Target: urease accessory protein UreF from Paenibacillus (possibly one domain of it): MQTSSTIKLLRYAQLLDSALPIGGFSHSSGLETYTAEGVIRTSEELASFIRSQLTGSLTRLDGLAMKGVYEAAANNNPAGIAFYDKRLFAQRSPRELRESSHKMGKRLVKLARSIYSDLELDLLDISVSDYGALCCLPTVHAYIAFQLEIGLDEAVTGHLYTAVTGYVNSALRLMPIGQTEAQRLIQELILDIEAAWNTVKDTDPMGMSSYSFAQEIYAMRHETLPARLFMS
Starting binder, an 86-residue minibinder: MKKEIYKEIEENLKLLKEFVEDLPPKRQRDFRRAFALVQLIIRQNSDSESQFEFFKIIMSKILEKLKEAQPEHKEEIEEIRKILNQ

The two are predicted to dock like this:
């Protein structure tokens, strides 16, 4: 049965919706810490932070893992899906980010069974039961997008888009940035999303790594903020 | 070149650490944490332009706060800030 390109677009648009009930909330790779400490106070500083995430872990960890999941899914290889999923989990060093990604991924699987009743989730289920997959969010997003017949580039850039909108929506709560300014920023970053993935997309998925490790470690420390070191 | 700027900033971290030695213990801890973050970023040795741009934001903010806390070292701190703008 062939699904029309319009239906594919609309089904994928639903997957990208910030209202999707999977627990997408304030854990934004340390943005709260950076704003509380005054490192990020302007939309330009926010954009710089987001760009550093796009060229770091969002593409080189999440994107490459998703590429590996696409390749494994195309080959009916549940061990391969679990392989990239477990590497994704292991390499996401901040515990809070690991737990968030895992929780959101598990919720997305449950939601997908309910709303995409025509999708085959058996390969992902075998990855979990037989090979120990943890269902990190990028893994589940990639598998569902693959089943919706979305191309790899669209699946990865869609995932990056949700991360970007997540950062910007968090910034609306944390910084004096207006709704119109937030939308302008998202529009600007769309080009950065495409550029960041184009730089990485031909890389072997075995080369996946967390590029922003030092920033993520600093951002995820729950120790007393440095007493407003950057606040003035 | 980004790698040269990273290296020069790392070389100056010893001097910056000396500038905080007479601050109250809480302020010293705050700066030392910021210096540790910078050290970790430098050791990543990334070629990424966006990583470097964000590094410059962090480093500039650290230098401004240090200049506020230690105005007698203002000139030396400004020399280090000029390294970021090469």
């Amino acid at each position: 049965m062939q699904t029309s390109s319009t239906i594919k677009l609309l089904r994928y648009a639903q997957l990208l919706d910030s209202a999707l009930p999977i627990g997408g909330f304030s854990h934004s790779s340390g943005l709260e810490t950076y704003t509380a400490e005054g490192v990020i106070r302007t939309s330009e500083e926010l954009a710089s932070f987001i760009r550093s995430q796009l060229t770091g872990s969002l593409t080189r960890l999440d994107g490459l893992a998703m590429k590996g999941v696409y390749e494994a899914a195309a080959n009916n290889n549940p061990a391969g899906i679990a392989f990239y999923d477990k590497r994704l989990f292991a390499q996401r060093s901040p515990r809070e980010l690991r737990e968030s990604s895992h929780k959101m991924g598990k919720r997305l699987v449950k939601l997908a069974r309910s709303i995409y009743s025509d999708l085959e989730l058996d390969l992902l289920d075998i990855s979990v039961s037989d090979y120990g997959a943890l269902c990190c969010l990028p893994t589940v997003h990639a598998y569902i997008a693959f089943q919706l017949e979305i191309g790899l580039d669209e699946a990865v850039t869609g995932h990056l888009y949700t991360a970007v909108t997540g950062y910007v929506n968090s910034a609306l709560r944390l910084m004096p940035i207006g709704q119109t300014e937030a939308q302008r920023l998202i529009q600007e970053l769309i080009l950065d999303i495409e550029a960041a993935w184009n730089t990485v997309k031909d890389t072997d998925p075995m080369g996946m790594s967390s590029y922003s490790f030092a920033q993520e470690i600093y951002a995820m420390r729950h120790e007393t903020l440095p007493a407003r070191l950057f606040m003035s | 070149m980004k790698k040269e700027i990273y290296k020069e900033i790392e070389e100056n971290l010893k001097l910056l650490k000396e500038f905080v030695e007479d601050l109250p213990p809480k302020r010293q801890r705050d700066f030392r944490r910021a210096f540790a973050l910078v050290q970790l970023i430098i050791r990543q040795n990334s070629d990424s332009e966006s990583q470097f741009e964000f590094f410059k934001i962090i480093m500039s903010k650290i230098l401004e706060k240090l200049k506020e806390a230690q105005p007698e070292h203002k000139e030396e701190i400004e020399e280090i800030r000029k390294i970021l703008n090469q």

UreF helps deliver nickel to the enzyme urease. The site on it mixes greasy and charged surface. Tyr34, Val39, Ile40, Phe49, Phe213, Ile217, Met220 and Phe230 offer hydrophobic or aromatic contact, while Glu37, Glu45 and Glu216 bring negative charge and Arg41 and Arg51 bring positive charge. The binder meets this surface with its second and third helices and the loop between them.

The structures and binding effects described here are all computed predictions; none has been measured. Each variant is compared with the baseline, the best design so far.

## Variant 1: positions 3, 30 and 50

Problem: Three substitutions arrive together: Lys3 to Gln, Asp30 to His and Ser50 to His. Lys3, on helix 1, has no steady target contact. Asp30, on helix 2, packs against the target's Ala227 and Leu229. Ser50, at the start of helix 3, hydrogen-bonds to Thr55 and the backbone of Arg51. Does more imidazole help here?

Solution: Computed binding stays level, and the baseline is kept. His30 still packs on Leu229 but leaves Ala227, and His50 rests on Arg51 and Thr55 without the hydrogen bonds. Perhaps the larger ring's contact offsets the lost polar links, though the bundle can't settle that.

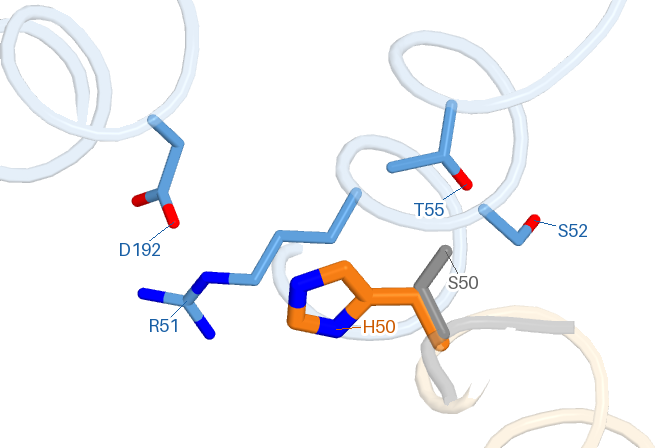
Ser50 to His near target residues Arg51, Ser52, Thr55 and Asp192, with the old side chain in gray, the new one in orange and the target in blue. Dashes in these pictures mark polar contacts in a single prediction; the text counts only contacts that most of the models share.

## Variant 2: positions 26, 37 and 41

Problem: Helix 2 takes Lys26 to Ile, Leu37 to Phe and Ile41 to Val. In the baseline, Lys26 packs on Ala227, Leu37 on Tyr218 and Ile41 on Gln215. Can a different set of hydrophobic side chains serve this helix better?

Solution: Computed binding goes down. The model finds no placement it trusts, so there are no new contacts to interpret, and the three effects can't be separated. One possible factor is the loss of Lys26's charge, which leaves the helix greasier. The baseline is unchanged.

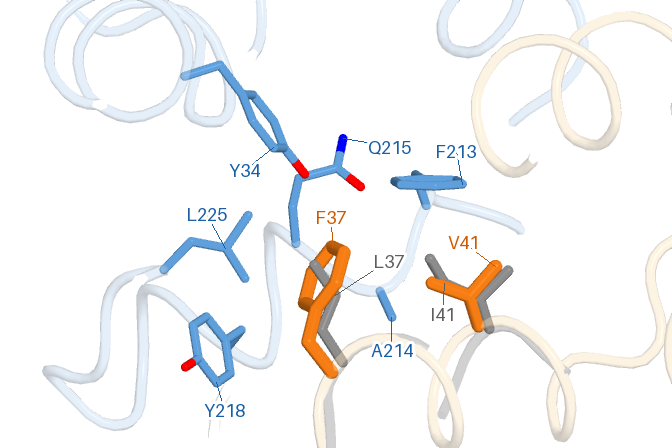
Leu37 to Phe and Ile41 to Val near target residues Tyr34, Phe213, Ala214, Gln215, Tyr218 and Leu225.

## Variant 3: position 61

Problem: A single substitution on helix 3, Lys61 to Asp, reverses a charge. Lys61 forms a salt bridge with the target's Glu45 and packs on Val39 and Phe230, but it also sits close to the like-charged Arg41. Which neighbor matters more?

Solution: Computed binding goes down sharply, and the baseline stays. No reliable pose emerges for Asp61. The likely reason is charge: Asp can't form the salt bridge with Glu45 and would bring a second negative group towards it.

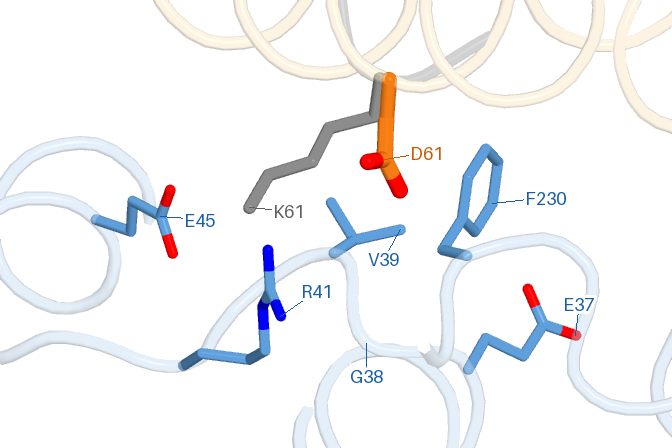
Lys61 to Asp, with the variant laid onto the earlier design's pose, near target residues Glu37, Gly38, Val39, Arg41, Glu45 and Phe230.

## Variant 4: position 48

Problem: Ser48 lies in the loop between helices 2 and 3, where it hydrogen-bonds to the target's Thr55. The substitution is Ser48 to Asp. What does a slightly larger, charged side chain do in this spot?

Solution: Computed binding goes up, so this variant becomes the baseline. Asp48 keeps the hydrogen bond to Thr55 and also packs against it. Neighboring Ser50 gives up its hydrogen bonds to Thr55 and the Arg51 backbone but now packs on Thr55. A compact polar group with a little more reach than Ser probably suits Thr55.

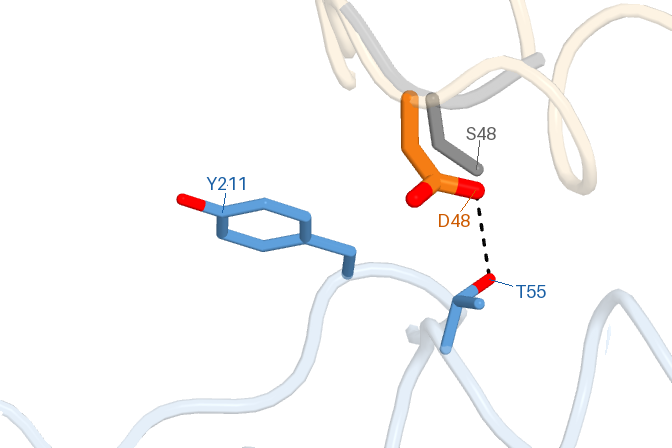
Ser48 to Asp near target residues Thr55 and Tyr211.

## Variant 5: positions 40, 48 and 51

Problem: Here Leu40 becomes Tyr, Asp48 becomes Gly and Gln51 becomes Met. Leu40 packs on Ala214, and Asp48 holds Thr55. Gln51 hydrogen-bonds to Gln215 and the backbone of Ser52. Can bulk and grease replace these polar links?

Solution: There is a steep fall in computed binding, with no dependable pose, and the baseline is kept. Gly48 and Met51 have no side-chain polar group to replace the lost hydrogen bonds, which may contribute. How much of the drop belongs to Tyr40 is unknown.

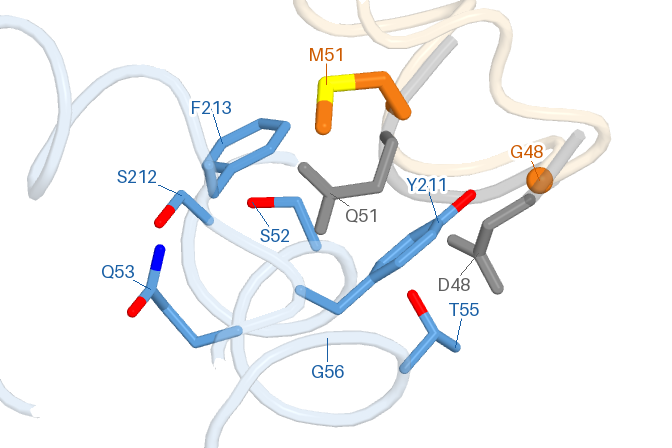
Gln51 to Met and Asp48 to Gly near target residues Ser52, Gln53, Thr55, Gly56, Tyr211, Ser212 and Phe213.

## Variant 6: positions 30, 34 and 37

Problem: Helix 2 changes at three places: Asp30 to His, Ala34 to Leu and Leu37 to Met. Asp30 packs on Leu229, Ala34 only grazes that same residue, and Leu37 packs on Tyr218. Can this face of the helix find more to hold?

Solution: Computed binding goes up, and all three substitutions carry forward. The binder shifts on the target. His30 now hydrogen-bonds to and packs on Glu37, Leu34 reaches Tyr218, and Met37 touches Tyr34, Ala214, Gln215 and Tyr218. Some older contacts disappear, including Lys61's packing on Phe230. His may suit Glu37 better than a negatively charged Asp would, but the gain belongs to the group.

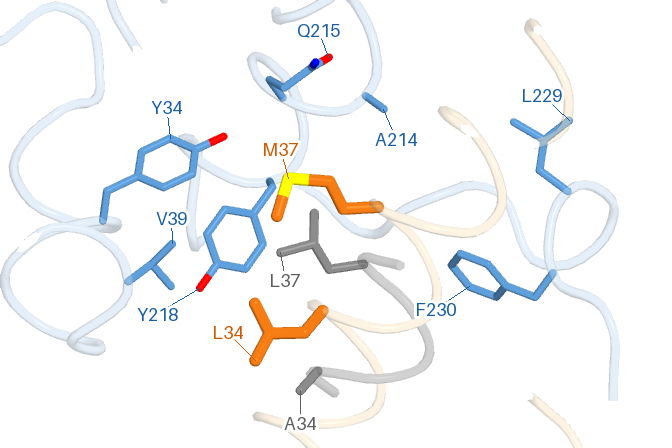
Leu37 to Met and Ala34 to Leu near target residues Tyr34, Val39, Ala214, Gln215, Tyr218, Leu229 and Phe230.

## Variant 7: positions 34, 36 and 57

Problem: The substitutions are Leu34 to Ala, Ala36 to Leu and Ile57 to Gln. Leu34 packs on Tyr218, Ala36 on Phe230, and Ile57, on helix 3, on Glu45. Would a polar side chain at 57 make better use of its surroundings?

Solution: Despite new hydrogen bonds, computed binding goes down by a large margin, and the baseline holds. Gln57 bonds to Ser48 and to the backbones of Val39 and Glu45. Yet the pose shifts, Leu36 finds no steady partner, and Lys61 loses its salt bridge with Glu45. That lost charge pair is a plausible part of the cost.

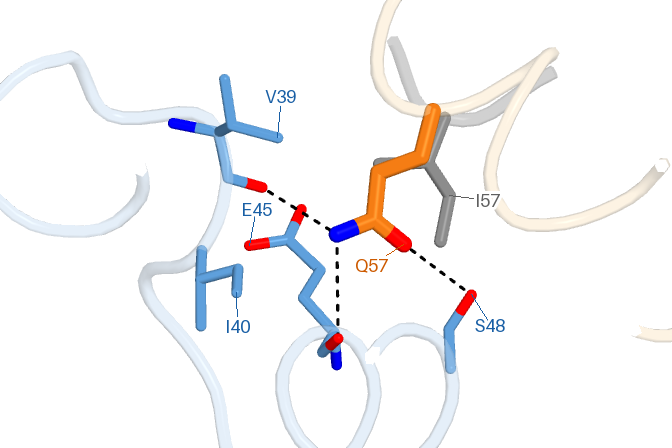
Ile57 to Gln near target residues Val39, Ile40, Glu45 and Ser48.

## Variant 8: positions 33, 44 and 48

Problem: Arg33 becomes Trp, Gln44 becomes Val and Asp48 becomes Gln. Arg33 hydrogen-bonds to the backbone of Tyr218 and packs on Tyr218 and Arg221. Gln44 bonds to the backbone of Tyr211 and packs on Tyr211 and Phe213. Asp48 holds Thr55. How does the interface fare with these three replaced?

Solution: It fares badly: computed binding drops a long way and no pose is convincing. The baseline remains. Val44 can't offer a side-chain hydrogen bond to Tyr211, which may be one cause among several.

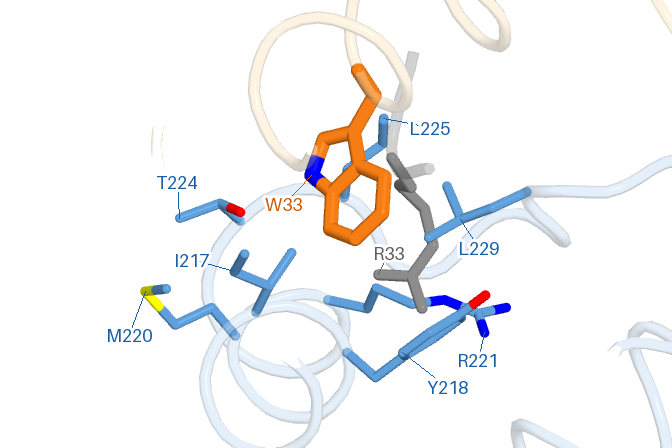
Arg33 to Trp near target residues Ile217, Tyr218, Met220, Arg221, Thr224, Leu225 and Leu229.

## Variant 9: positions 41, 45 and 47

Problem: Ile41 to His comes with two loop substitutions, Asn45 to Gly and Asp47 to Glu. Ile41 packs on Gln215, while neither loop residue has a steady target contact. Is a polar ring useful at 41?

Solution: Computed binding goes up, and the trio joins the baseline. His41 hydrogen-bonds to Tyr34 and packs on Phe213. The pose moves again: Leu40 gains Ile217 and Ile58 gains Tyr34 and Val39, while Arg33 and Leu34 let go of Tyr218. Being both polar and aromatic, His plausibly suits this pair of target residues. The loop substitutions still touch nothing steadily, but their share can't be ruled out.

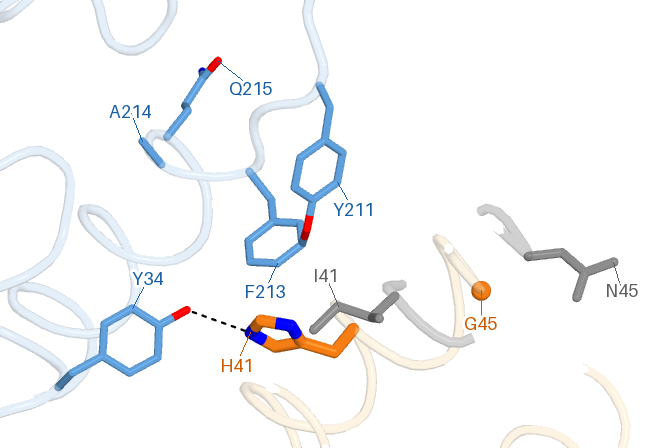
Ile41 to His and Asn45 to Gly near target residues Tyr34, Tyr211, Phe213, Ala214 and Gln215.

## Variant 10: positions 3, 50 and 53

Problem: Lys3 to Gln and Ser50 to His return, now with Glu53 to Asn. Lys3 still has no steady contact, Ser50 packs on Arg51 and Thr55, and Glu53 just brushes Ser48. Does the newer pose give them more to do?

Solution: Computed binding is essentially unchanged, so the baseline stays. His50 packs on the same two residues as Ser50, and Asn53 brushes Ser48 just as Glu53 did. Phe54 loses its contact with Ser52. With so little altered at the interface, a flat result is unsurprising.

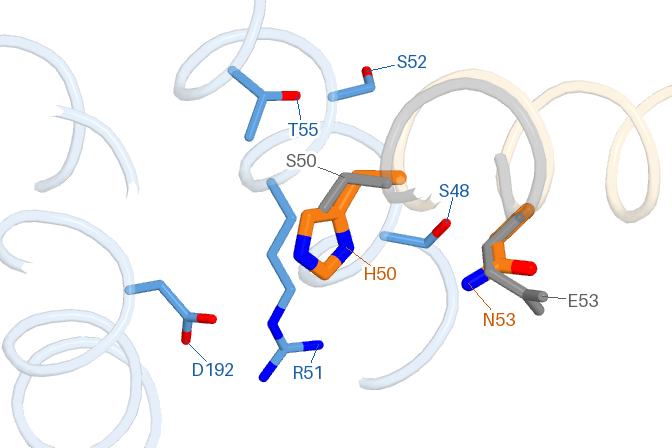
Ser50 to His and Glu53 to Asn near target residues Ser48, Arg51, Ser52, Thr55 and Asp192.

## Variant 11: positions 36, 40 and 53

Problem: This variant combines Ala36 to Ser, Leu40 to Arg and Glu53 to Lys. Ala36 packs on Met220. Leu40 packs on Phe213, Glu216, Ile217 and Met220, and Glu53 brushes Ser48. Could Arg40 profit from nearby Glu216?

Solution: Computed binding goes down heavily, and the baseline is retained. Arg40 scarcely meets Glu216 and loses its other partners, while Ser36 has no steady contact. The pose shifts, costing His41 its bond to Tyr34. A charged side chain is probably a poor match for the hydrophobic residues Leu40 covers.

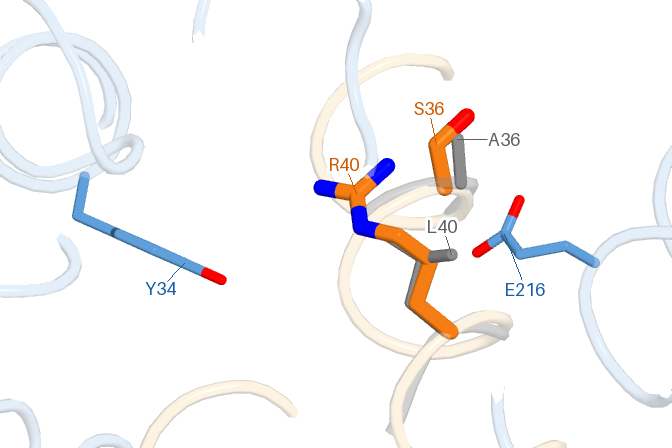
Leu40 to Arg and Ala36 to Ser, with the old binder laid onto the new pose, near target residues Tyr34 and Glu216.

## Variant 12: position 34

Problem: Leu34 now makes only slight contact with the target's Glu37 and Val39. The lone substitution is Leu34 to Arg, which places a positive charge beside Glu37. Is a salt bridge worth more than a loosely placed Leu?

Solution: Not by this prediction: computed binding goes down, and Leu34 stays in the baseline. Arg34 does form the salt bridge, along with a hydrogen bond to Glu37's backbone. But His30 loses its contacts with Glu37, and Leu40 loses Phe213. Arg34 seems to take over a partner that was already in use.

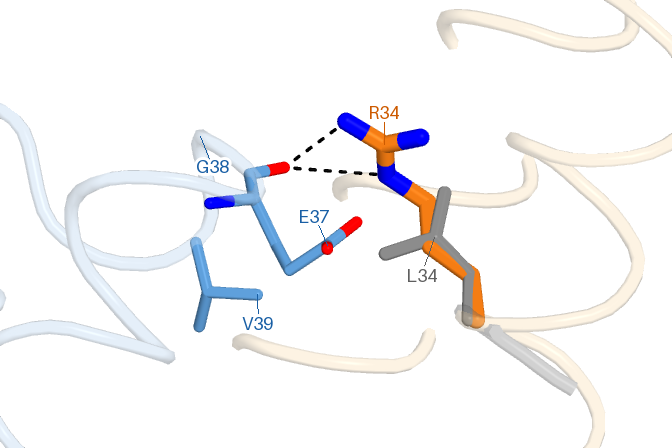
Leu34 to Arg near target residues Glu37, Gly38 and Val39.

## Variant 13: positions 41, 48 and 58

Problem: The three substitutions are His41 to Gly, Asp48 to Tyr and Ile58 to Lys. His41 bonds to Tyr34 and packs on Phe213, Asp48 holds Thr55, and Ile58, on helix 3, packs on Tyr34 and Val39. Can the interface absorb all three?

Solution: Computed binding collapses, no trustworthy pose appears, and the baseline is unchanged. Gly41 has no side chain with which to replace the contacts of His41, a likely contributor, but the bundle hides each share.

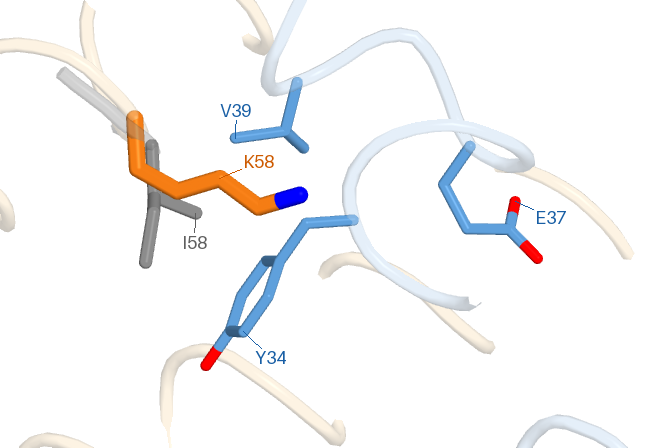
Ile58 to Lys, with the variant laid onto the earlier design's pose, near target residues Tyr34, Glu37 and Val39.

## Variant 14: position 54

Problem: Phe54, on helix 3, packs on Tyr34, Ile40, Ser48, Phe49 and Ser52. The only substitution is Phe54 to Leu. Is any hydrophobic side chain enough here?

Solution: Computed binding goes down, so Phe54 remains. Leu54 keeps Tyr34, Phe49 and Ser52 but loses Ile40 and Ser48. The smaller side chain, lacking an aromatic ring, probably fills this spot less well.

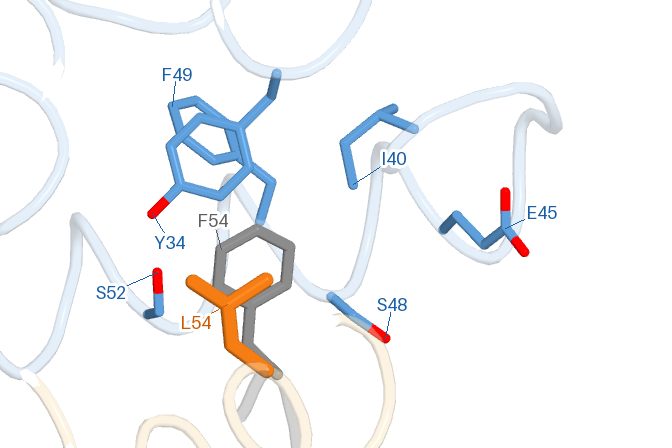
Phe54 to Leu near target residues Tyr34, Ile40, Glu45, Ser48, Phe49 and Ser52.

## Variant 15: position 37

Problem: Met37 to Leu restores the starting residue on its own. The binder's Met37 packs on the target's Tyr34, Glu37, Ile217 and Met220. Does Met matter now that the pose has moved?

Solution: It appears to, since computed binding goes down and Met37 is kept. Leu37 still packs on Tyr34, Ile217 and Met220 but misses Glu37, and nearby Leu40 loses Ile217. Met's longer, more flexible side chain may explain its wider contact.

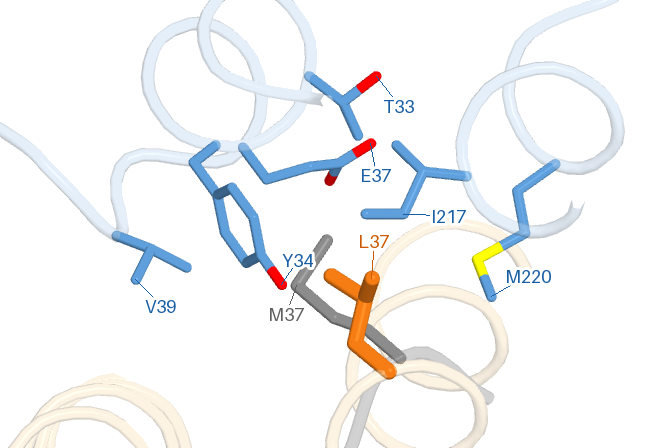
Met37 to Leu near target residues Thr33, Tyr34, Glu37, Val39, Ile217 and Met220.

## Variant 16: position 65

Problem: Lys65, on helix 3, packs on Gly38, with the positively charged Arg41 nearby. The single substitution is Lys65 to Tyr. What changes when the charge gives way to an aromatic ring with a hydroxyl?

Solution: Computed binding goes up, and Tyr65 enters the baseline. It packs on Gly38, hydrogen-bonds to that residue's backbone and forms another hydrogen bond to Arg41. His30 now bonds to Glu37's backbone, and Phe54 gains Val39, while Ile58 loses Tyr34. Tyr can hydrogen-bond to Arg41 without adding a like charge, a plausible reason for the gain.

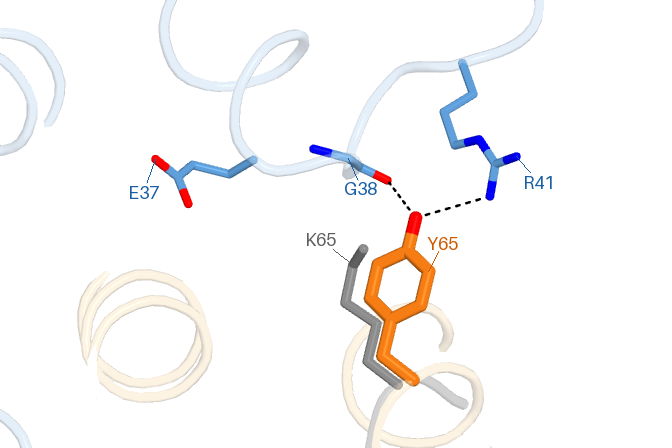
Lys65 to Tyr near target residues Glu37, Gly38 and Arg41.

## The final design and what the target wants

The last baseline is the overall best, with computed binding far above the starting design's and a confidently predicted interface.

Final binder sequence: MKKEIYKEIEENLKLLKEFVEDLPPKRQRHFRRLFAMVQLHIRQGSEDESQFEFFKIIMSKILEYLKEAQPEHKEEIEEIRKILNQ

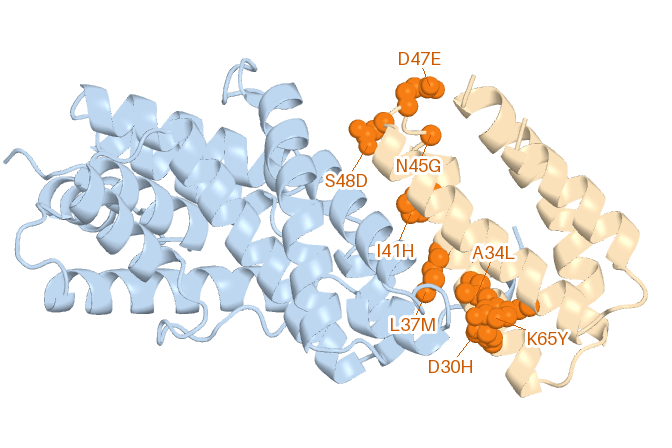
The whole final complex, with the target in pale blue, the binder in pale orange and the side chains that differ from the start as orange spheres.

The predictions favor a hydrophobic center with selective polar contacts around it. On helix 2, position 37 wants a long, flexible hydrophobic side chain: Met outdoes Leu when tested alone. Position 40 seems to want Leu against Phe213 and Ile217, since both the Tyr and Arg bundles fall sharply. His at 41 fits a polar and aromatic setting, though its support comes from grouped substitutions. His30 is flat in one group and part of a gain in another, so its value may depend on the pose.

On helix 3, Phe54 is best left aromatic, Lys61 should keep its positive charge for Glu45, and Tyr65 suits Gly38 and Arg41. Each of these rests on a single-substitution test. In the loop, Asp48 is the best choice seen for Thr55; Gly, Gln and Tyr appear there only in bundles that do badly.

What to avoid is reversing the charge at 61, trimming Phe54, or adding Arg at 34, where a new salt bridge disturbs existing contacts. More hydrogen bonds don't guarantee stronger predicted binding, as the Gln57 bundle shows. Positions 3, 50 and 53 offer little leverage in the substitutions that leave binding level, so the predictions favor spending effort on the central contacts instead.